Target, a putative zinc ribbon domain-containing protein: MEICSACSMPLDNEGFVSLRKDGYVFCIYCVNENKEIKSCEDIFEGGIQYFINEEHFTRDYAEKVVRKNMYILPYWQNNPAACLEGDMLTDEEFQNLFKTS

Starting design, a 92-residue minibinder: MAEEEIRRHPRAYRILRRAIRRIRSGRLRPSGRQFFLSFLYLKAREEVREQIRRELAGRGLSEEEIERLVDAAMERLLERFMRELREALAAQ

Predicted complex (target, then binder):
């Protein structure tokens, strides 16, 4: 199963892929109407709003979560962006988000 | 087939079912949906991994072998859910 190189969304070839470029794959939510990858800031803010609205995180915590999620992905590892320069979760903290009680 | 995998991984299946219900409710905002789906997938994957480790404890499997089993299970579970997910999003 492929995942989006910019946000980690799970992909299939028929529905959720919008762009394949330079060995990366991007989902429909990370690509604009001109078939370009959205800015780091736009993707980052979208993730923050998800975690505030749906998971009820504080903005500060949502920033750390989304920054970690994006920072570890191949597109951002190879294309450093200013929006990812800041506090983020540790590896352990990030892994703990996926453990169920 | 997907039904067999659902019986084998009921907690992961429940996580994925909640996703479909949330999308169909219309309450999930378009902005940030990829993070909902990303974290849902990662949570379901962790449930599958945890269950495989429990069921096959003592067999001496390497981490690589465990991840291959997790990959196979997730592929079977997701085949059905990715189709349902596309249909749910298209209806909005």

The site combined a helical face of the target (Ile43, Gly47, Tyr50, Phe51, Glu54 and, further along the chain, Phe98) with an N-terminal patch that included Cys7 to Pro10, Phe16 and Tyr29. In the starting design, binder helix 3 ran across both regions, helix 4 lay against target Phe16, and Arg22 of helix 2 formed a salt bridge with target Glu54. All structures and binding effects described here were computed, and none was tested at the bench. Each variant was built on, and compared with, the template, meaning the best design up to that point. All changes were made in the binder.

## Variant 1

Arg33→Val lowered computed binding. Both side chains packed against target Tyr29 from helix 3, so the contacts did not explain the decline.

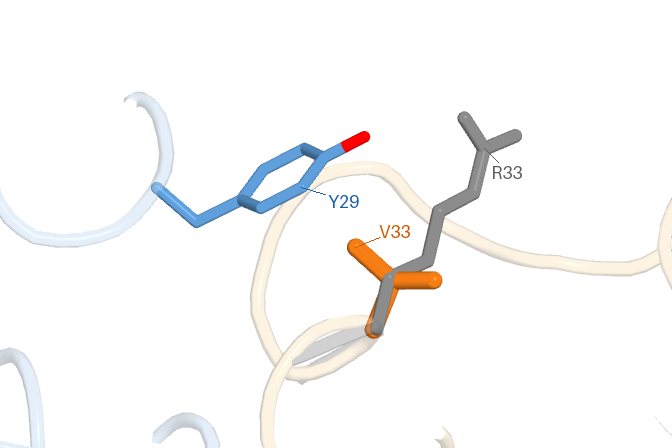
Arg33→Val beside target Tyr29, with the old side chain in gray, the new one in orange and target residues in blue. These views use one predicted model apiece and draw its polar contacts as dashes; the text goes by what most predictions agree on, which may be fewer bonds.

## Variant 2

Gln34→Pro + Met82→Phe outperformed the starting design in silico and became the template. Pro34 kept the glutamine's contacts with target Cys7, Met9 and Tyr29, and its ring may have stiffened the early part of helix 3. In helix 4, Met82 had touched only target Phe16, whereas Phe82 also reached Pro10, Leu11 and Asp12. Binder Pro30 gained target Tyr29, while the preceding loop lost contacts with target Tyr50 and Asn53. This variant alone could not apportion the gain.

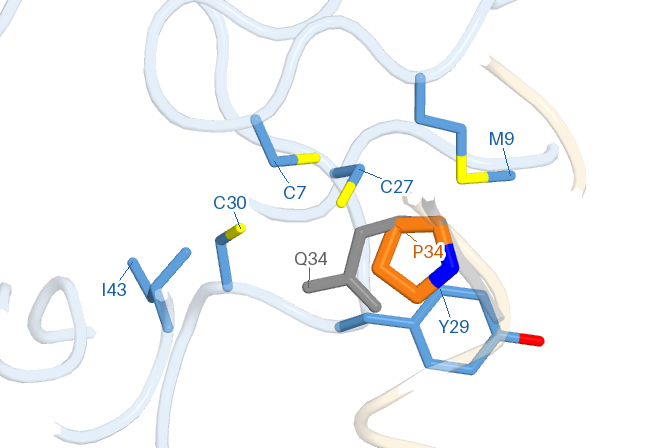
Gln34→Pro with target Cys7, Met9, Cys27 and Tyr29.

## Variant 3

With Glu46→Tyr + Leu85→Met, computed binding held level, and the template stayed. Tyr46 extended the glutamate's contact with target Phe98 to Lys99 and Thr100, while Met85 lay against target Phe16 as leucine had. Wider coverage of the target's C-terminal end brought no evident benefit.

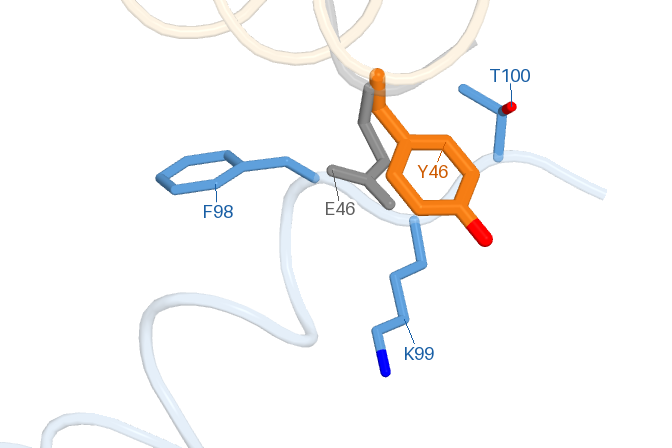
Glu46→Tyr with target Phe98, Lys99 and Thr100.

## Variant 4

Phe36→Ala raised computed binding and was carried forward. The small alanine in helix 3 still touched target Tyr50. Binder Arg22 gained hydrogen bonds to Tyr50 and the backbone of target Glu54, although binder Leu28 lost its packing on Glu54 and Phe35 lost target Met70. Removing the bulky ring probably allowed Arg22 to settle against the target helix.

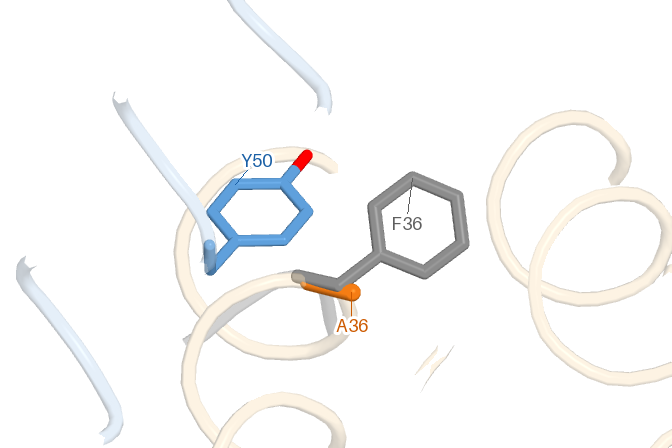
Phe36→Ala beside target Tyr50.

## Variant 5

Tyr41→Phe made no appreciable difference in silico and was not kept. The helix 3 ring stayed on target Pro10 and added Met1, and binder Arg86 formed a salt bridge with target Glu14. The tyrosine hydroxyl appeared dispensable.

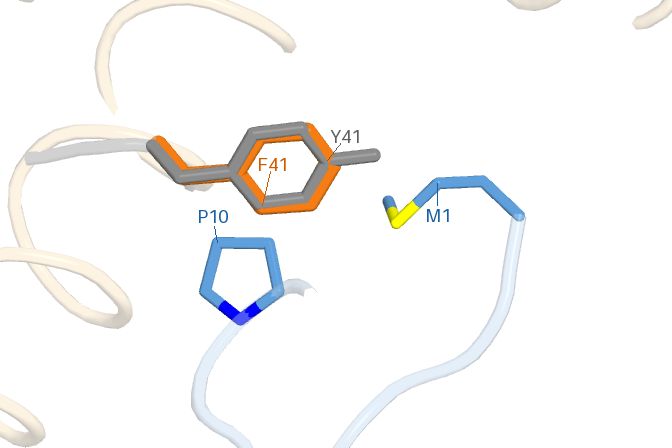
Tyr41→Phe with target Met1 and Pro10.

## Variant 6

Computed binding fell sharply with Leu28→Ala + Leu85→Pro, and the pair was discarded. Leu28, in a loop, had only grazed target Tyr50 and Glu54, and alanine kept just the faint Glu54 contact. Pro85 lost the leucine's hold on target Phe16, while binder Phe39 and Leu78 lost target Tyr50 and Met1, respectively. Proline lacks a backbone amide hydrogen and may have distorted helix 4, although its effect was not isolated.

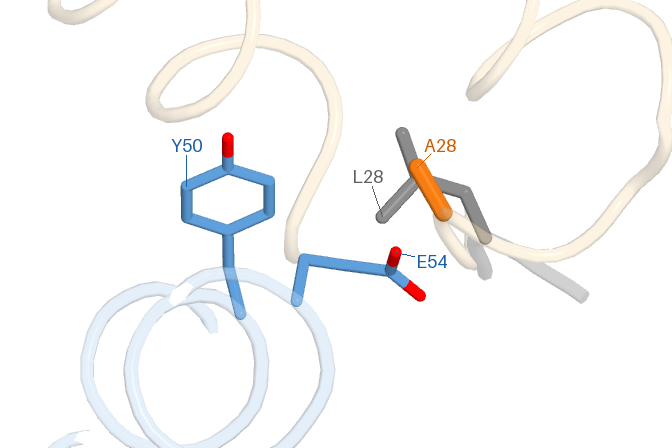
Leu28→Ala with target Tyr50 and Glu54.

## Variant 7

Glu46→Gln + Arg86→Lys performed on a par with the template in silico and did not replace it. Position 46 still packed on target Phe98, and position 86 on target Phe16. Neither contact seemed to depend on the original charged group.

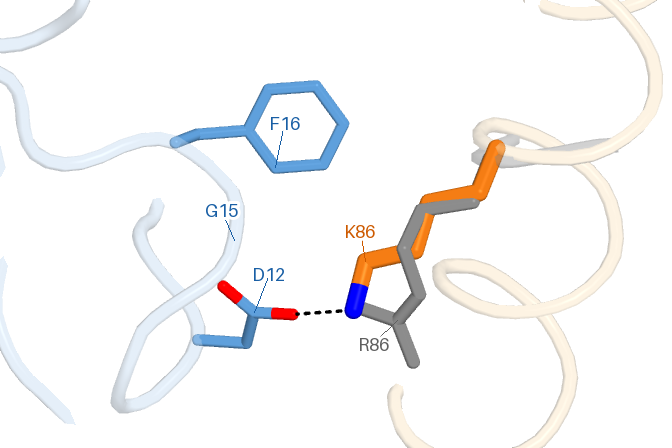
Arg86→Lys with target Asp12, Gly15 and Phe16.

## Variant 8

Pro34→Val + Leu42→Val underperformed by a wide margin in silico, leaving the template in place. Val34 still met target Cys7, Met9 and Tyr29, and Val42 still met target Phe98. However, binder Phe35 lost target Cys7 and Phe39 lost target Tyr50, and gains elsewhere, including a salt bridge from binder Arg27 to target Glu54, did not compensate. Valine branches close to the backbone and suits helices poorly, so either change could have shifted helix 3.

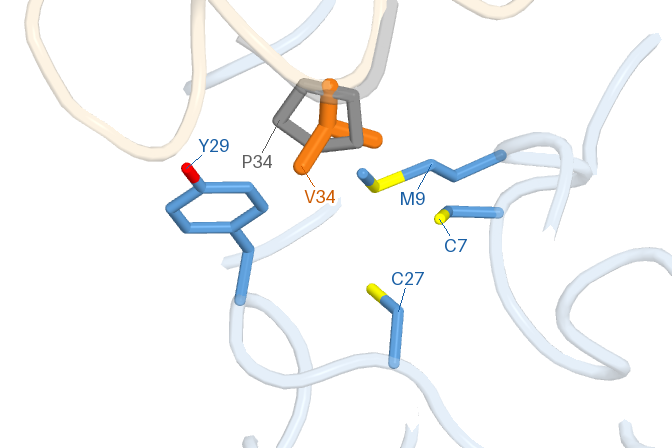
Pro34→Val with target Cys7, Met9, Cys27 and Tyr29.

## Variant 9

Leu89→Gly left computed binding essentially unchanged and was not adopted. Glycine gave up the leucine's contact with target Phe16, but neighboring binder Ala90 moved against that ring and formed a backbone hydrogen bond to target Tyr29. The end of helix 4 apparently could make up for the missing side chain.

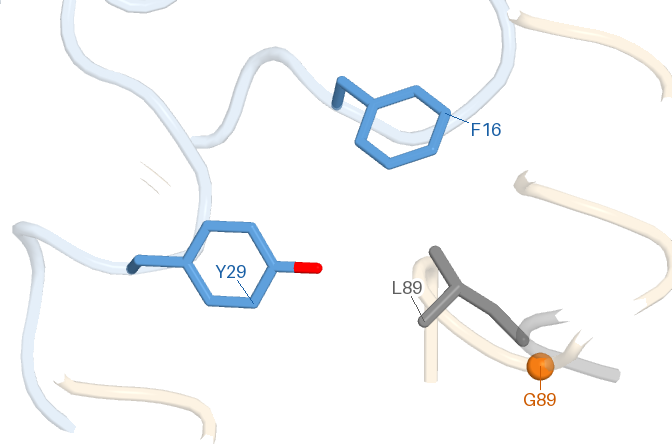
Leu89→Gly with target Phe16 and Tyr29.

## Variant 10

The reversion Phe82→Met matched the template in silico, and Phe82 was retained. Methionine kept target Asp12 and Phe16 but lost Pro10. The aromatic ring was thus not required in this background, which pointed indirectly to Pro34 as the likelier source of the gain in variant 2.

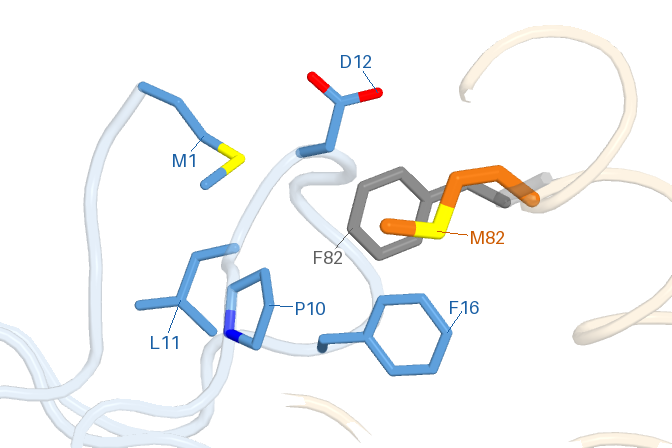
Phe82→Met with target Pro10, Leu11, Asp12 and Phe16.

## Variant 11

For Phe35→Leu + Leu85→Gln, computed binding went down steeply, and neither change was kept. Phe35 had filled a pocket lined by target Cys7, Ile43, Gly46, Gly47, Tyr50, Phe51 and Val66, whereas leucine reached only Cys7 and Gly47. Glycines leave room on a helix surface for a broad ring, so underfilling this pocket was a plausible cause. Gln85 still touched target Phe16, but its polarity may also have contributed.

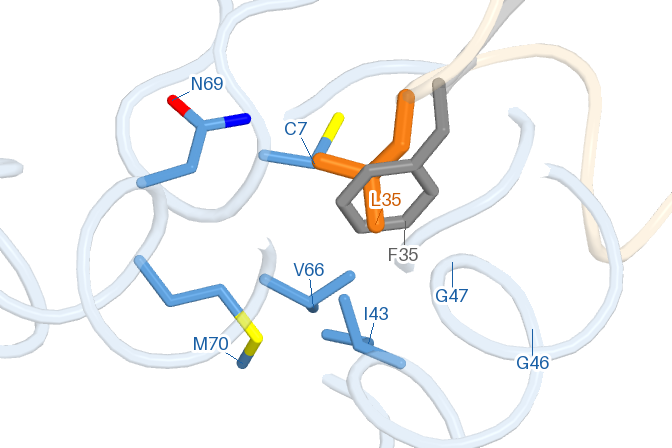
Phe35→Leu with target Cys7, Ile43, Gly46, Gly47 and Val66.

## Variant 12

Arg33→Val + Phe82→Tyr had little net effect on computed binding, so the template stood. Val33 remained on target Tyr29, and Tyr82 kept target Asp12 and Phe16 but lost Pro10. Binder Phe39, Leu78 and Arg86 also shed contacts. The penalty seen in variant 1 did not recur, suggesting that it depended on the background or was offset here.

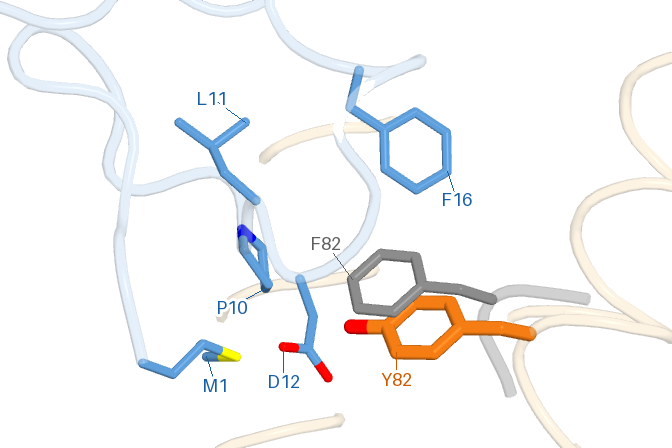
Phe82→Tyr with target Pro10, Leu11, Asp12 and Phe16.

## Variant 13

On its own, Arg86→Lys neither raised nor lowered computed binding, and it was set aside. Lysine preserved the packing on target Phe16 and formed a salt bridge with target Asp12. An exposed ion pair may gain little once the loss of hydration is paid for.

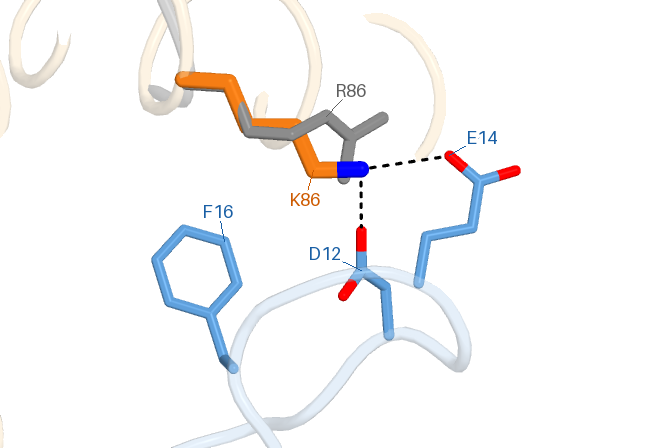
Arg86→Lys with target Asp12, Glu14 and Phe16.

## Variant 14

Pro34→Asn + Phe82→Met underperformed in silico and was dropped. Both positions kept their target partners, while binder Phe35 traded target Gly46 for Met70. Because Phe82→Met alone had been neutral, Asn34 was the likely cause. A polar, more flexible residue may have fitted against target Cys7, Met9 and Tyr29 less well than proline.

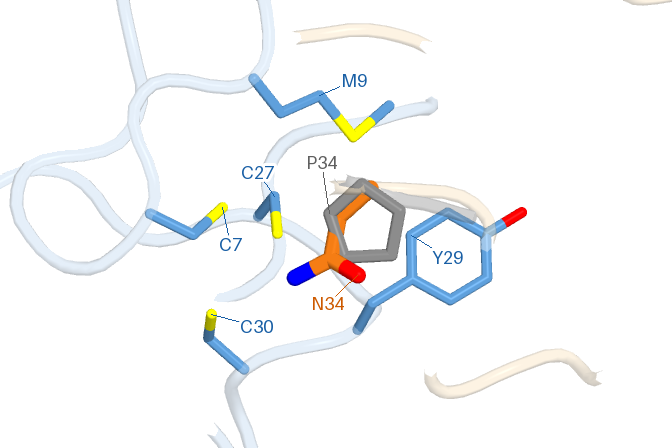
Pro34→Asn with target Cys7, Met9, Cys27 and Tyr29.

## Variant 15

Computed binding went up with Gly32→Gln + Ser38→Met, and this variant became the template. Gly32 had only brushed target Gly46 and Tyr50, whereas glutamine packed on Gln49 and Tyr50. Met38 gave up the serine's hydrogen bond to target Ser8 but stayed against that residue and reached Phe51 and Asn69. Binder Arg27 and Leu28 also engaged target Glu54. Both longer side chains probably filled vacant space along helix 3, though their contributions were not separated.

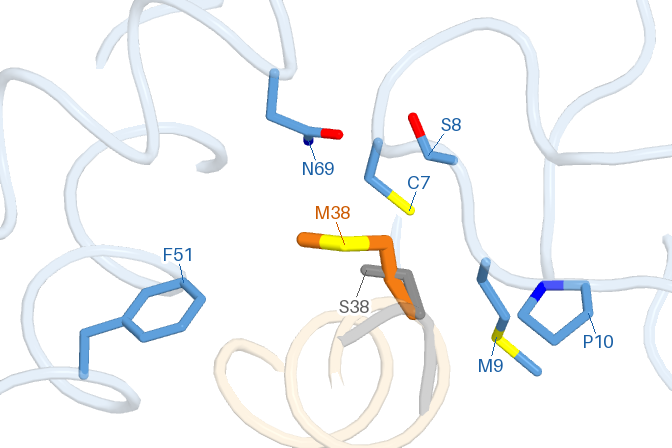
Ser38→Met with target Ser8, Phe51 and Asn69.

## Variant 16

Arg21→Glu + Val70→Thr was roughly neutral in silico and was not retained. Neither position, in helices 2 and 4 respectively, made lasting contact with the target before or after, consistent with tolerance of the reversed charge and added hydroxyl.

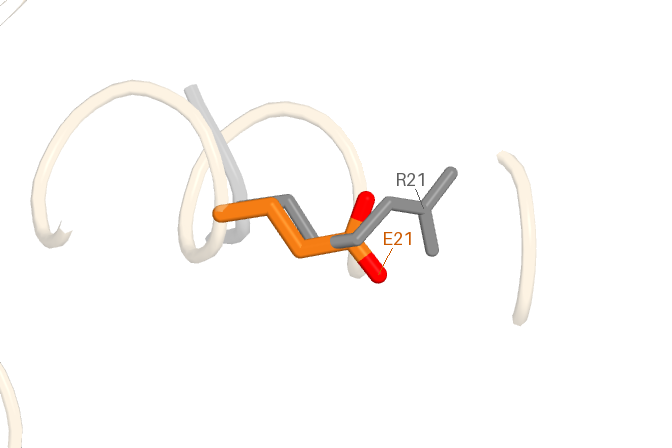
Arg21→Glu, with no target residue near enough to be drawn.

## Variant 17

Leu42→Met gave about the same computed binding as the template, which was kept. Methionine packed on target Phe98 as leucine had, suggesting that either long, nonpolar side chain could cover the ring.

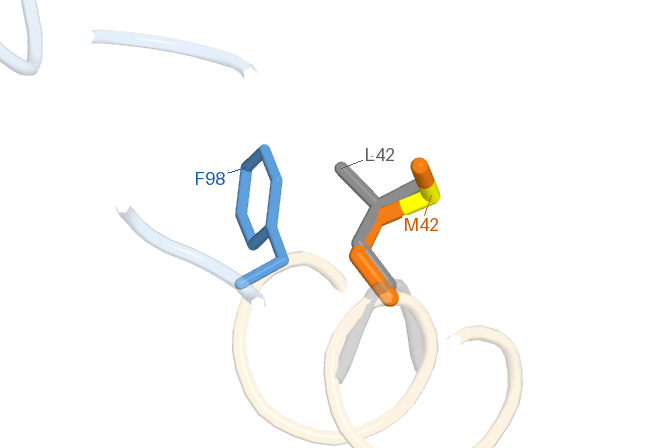
Leu42→Met beside target Phe98.

## Variant 18

Pro34→Trp + Lys43→Met drove computed binding far down and was rejected. Tryptophan kept target Met9 and Tyr29 and added Phe16, Cys27 and Ile28, but lost Cys7. Met43 touched target Phe98 as lysine had. Binder Phe35 lost target Phe51, and new polar contacts to target Gln95 and Glu14 did not make up the deficit. The large indole may have pushed Phe35 out of position, although Met43 could not be excluded as a cause.

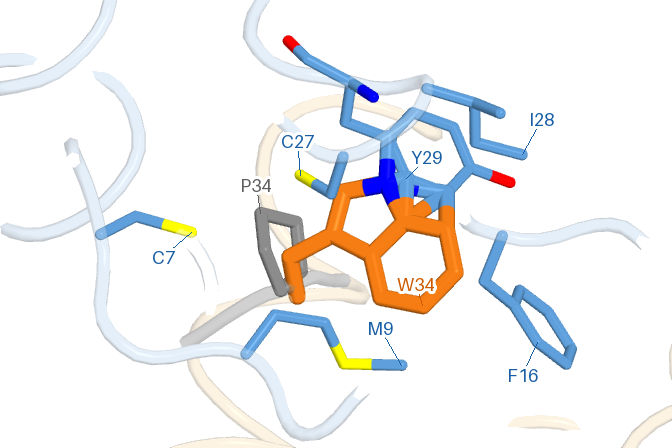
Pro34→Trp with target Cys7, Met9, Phe16, Cys27, Ile28 and Tyr29.

## Variant 19

After Arg76→Leu, computed binding stayed level, and the template was unchanged. This helix 4 position had no persistent target contact with either side chain. A new hydrogen bond between binder Glu50 and target Thr100 brought no evident advantage.

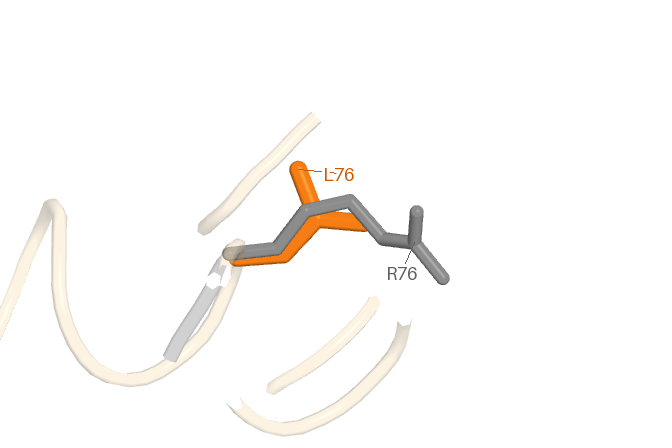
Arg76→Leu, with no target residue within drawing range.

## Final design and target preferences

The best design was variant 15: MAEEEIRRHPRAYRILRRAIRRIRSGRLRPSQRPFALMFLYLKAREEVREQIRRELAGRGLSEEEIERLVDAAMERLLERFFRELREALAAQ

It carried Gly32→Gln + Gln34→Pro + Phe36→Ala + Ser38→Met + Met82→Phe and far outperformed the starting design in silico, with a confidently predicted interface.

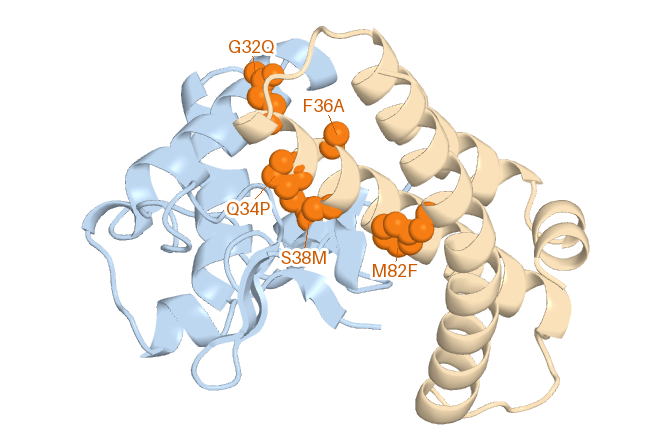
The final complex, with the target in pale blue, the binder in pale orange and side chains that differ from the start as orange spheres.

The predictions favored an interface carried by binder helix 3. At its center were a compact proline at position 34, against target Cys7, Met9 and Tyr29, and a phenylalanine at 35, in the pocket around target Gly47. A small residue was preferred at 36, apparently letting binder Arg22 reach target Tyr50 and Glu54. Longer side chains at 32 and 38 were favored as a pair, with glutamine on target Gln49 and Tyr50 and methionine extending to Phe51. Binder Phe39 spanned target Tyr50, Phe51, Leu97 and Phe98 but was never varied.

The margins were more permissive. Position 41 accepted tyrosine or phenylalanine, and 42 accepted leucine or methionine. Around target Phe16, helix 4 tolerated phenylalanine, methionine or tyrosine at 82, leucine or methionine at 85, and arginine or lysine at 86.

The predictions argued against replacing Pro34 with a branched, polar or bulky residue, shrinking Phe35, or placing proline or glutamine at 85, although each of these was tested only alongside another change. Extra peripheral contacts alone did not raise computed binding, and a well-seated helix 3 appeared to matter more.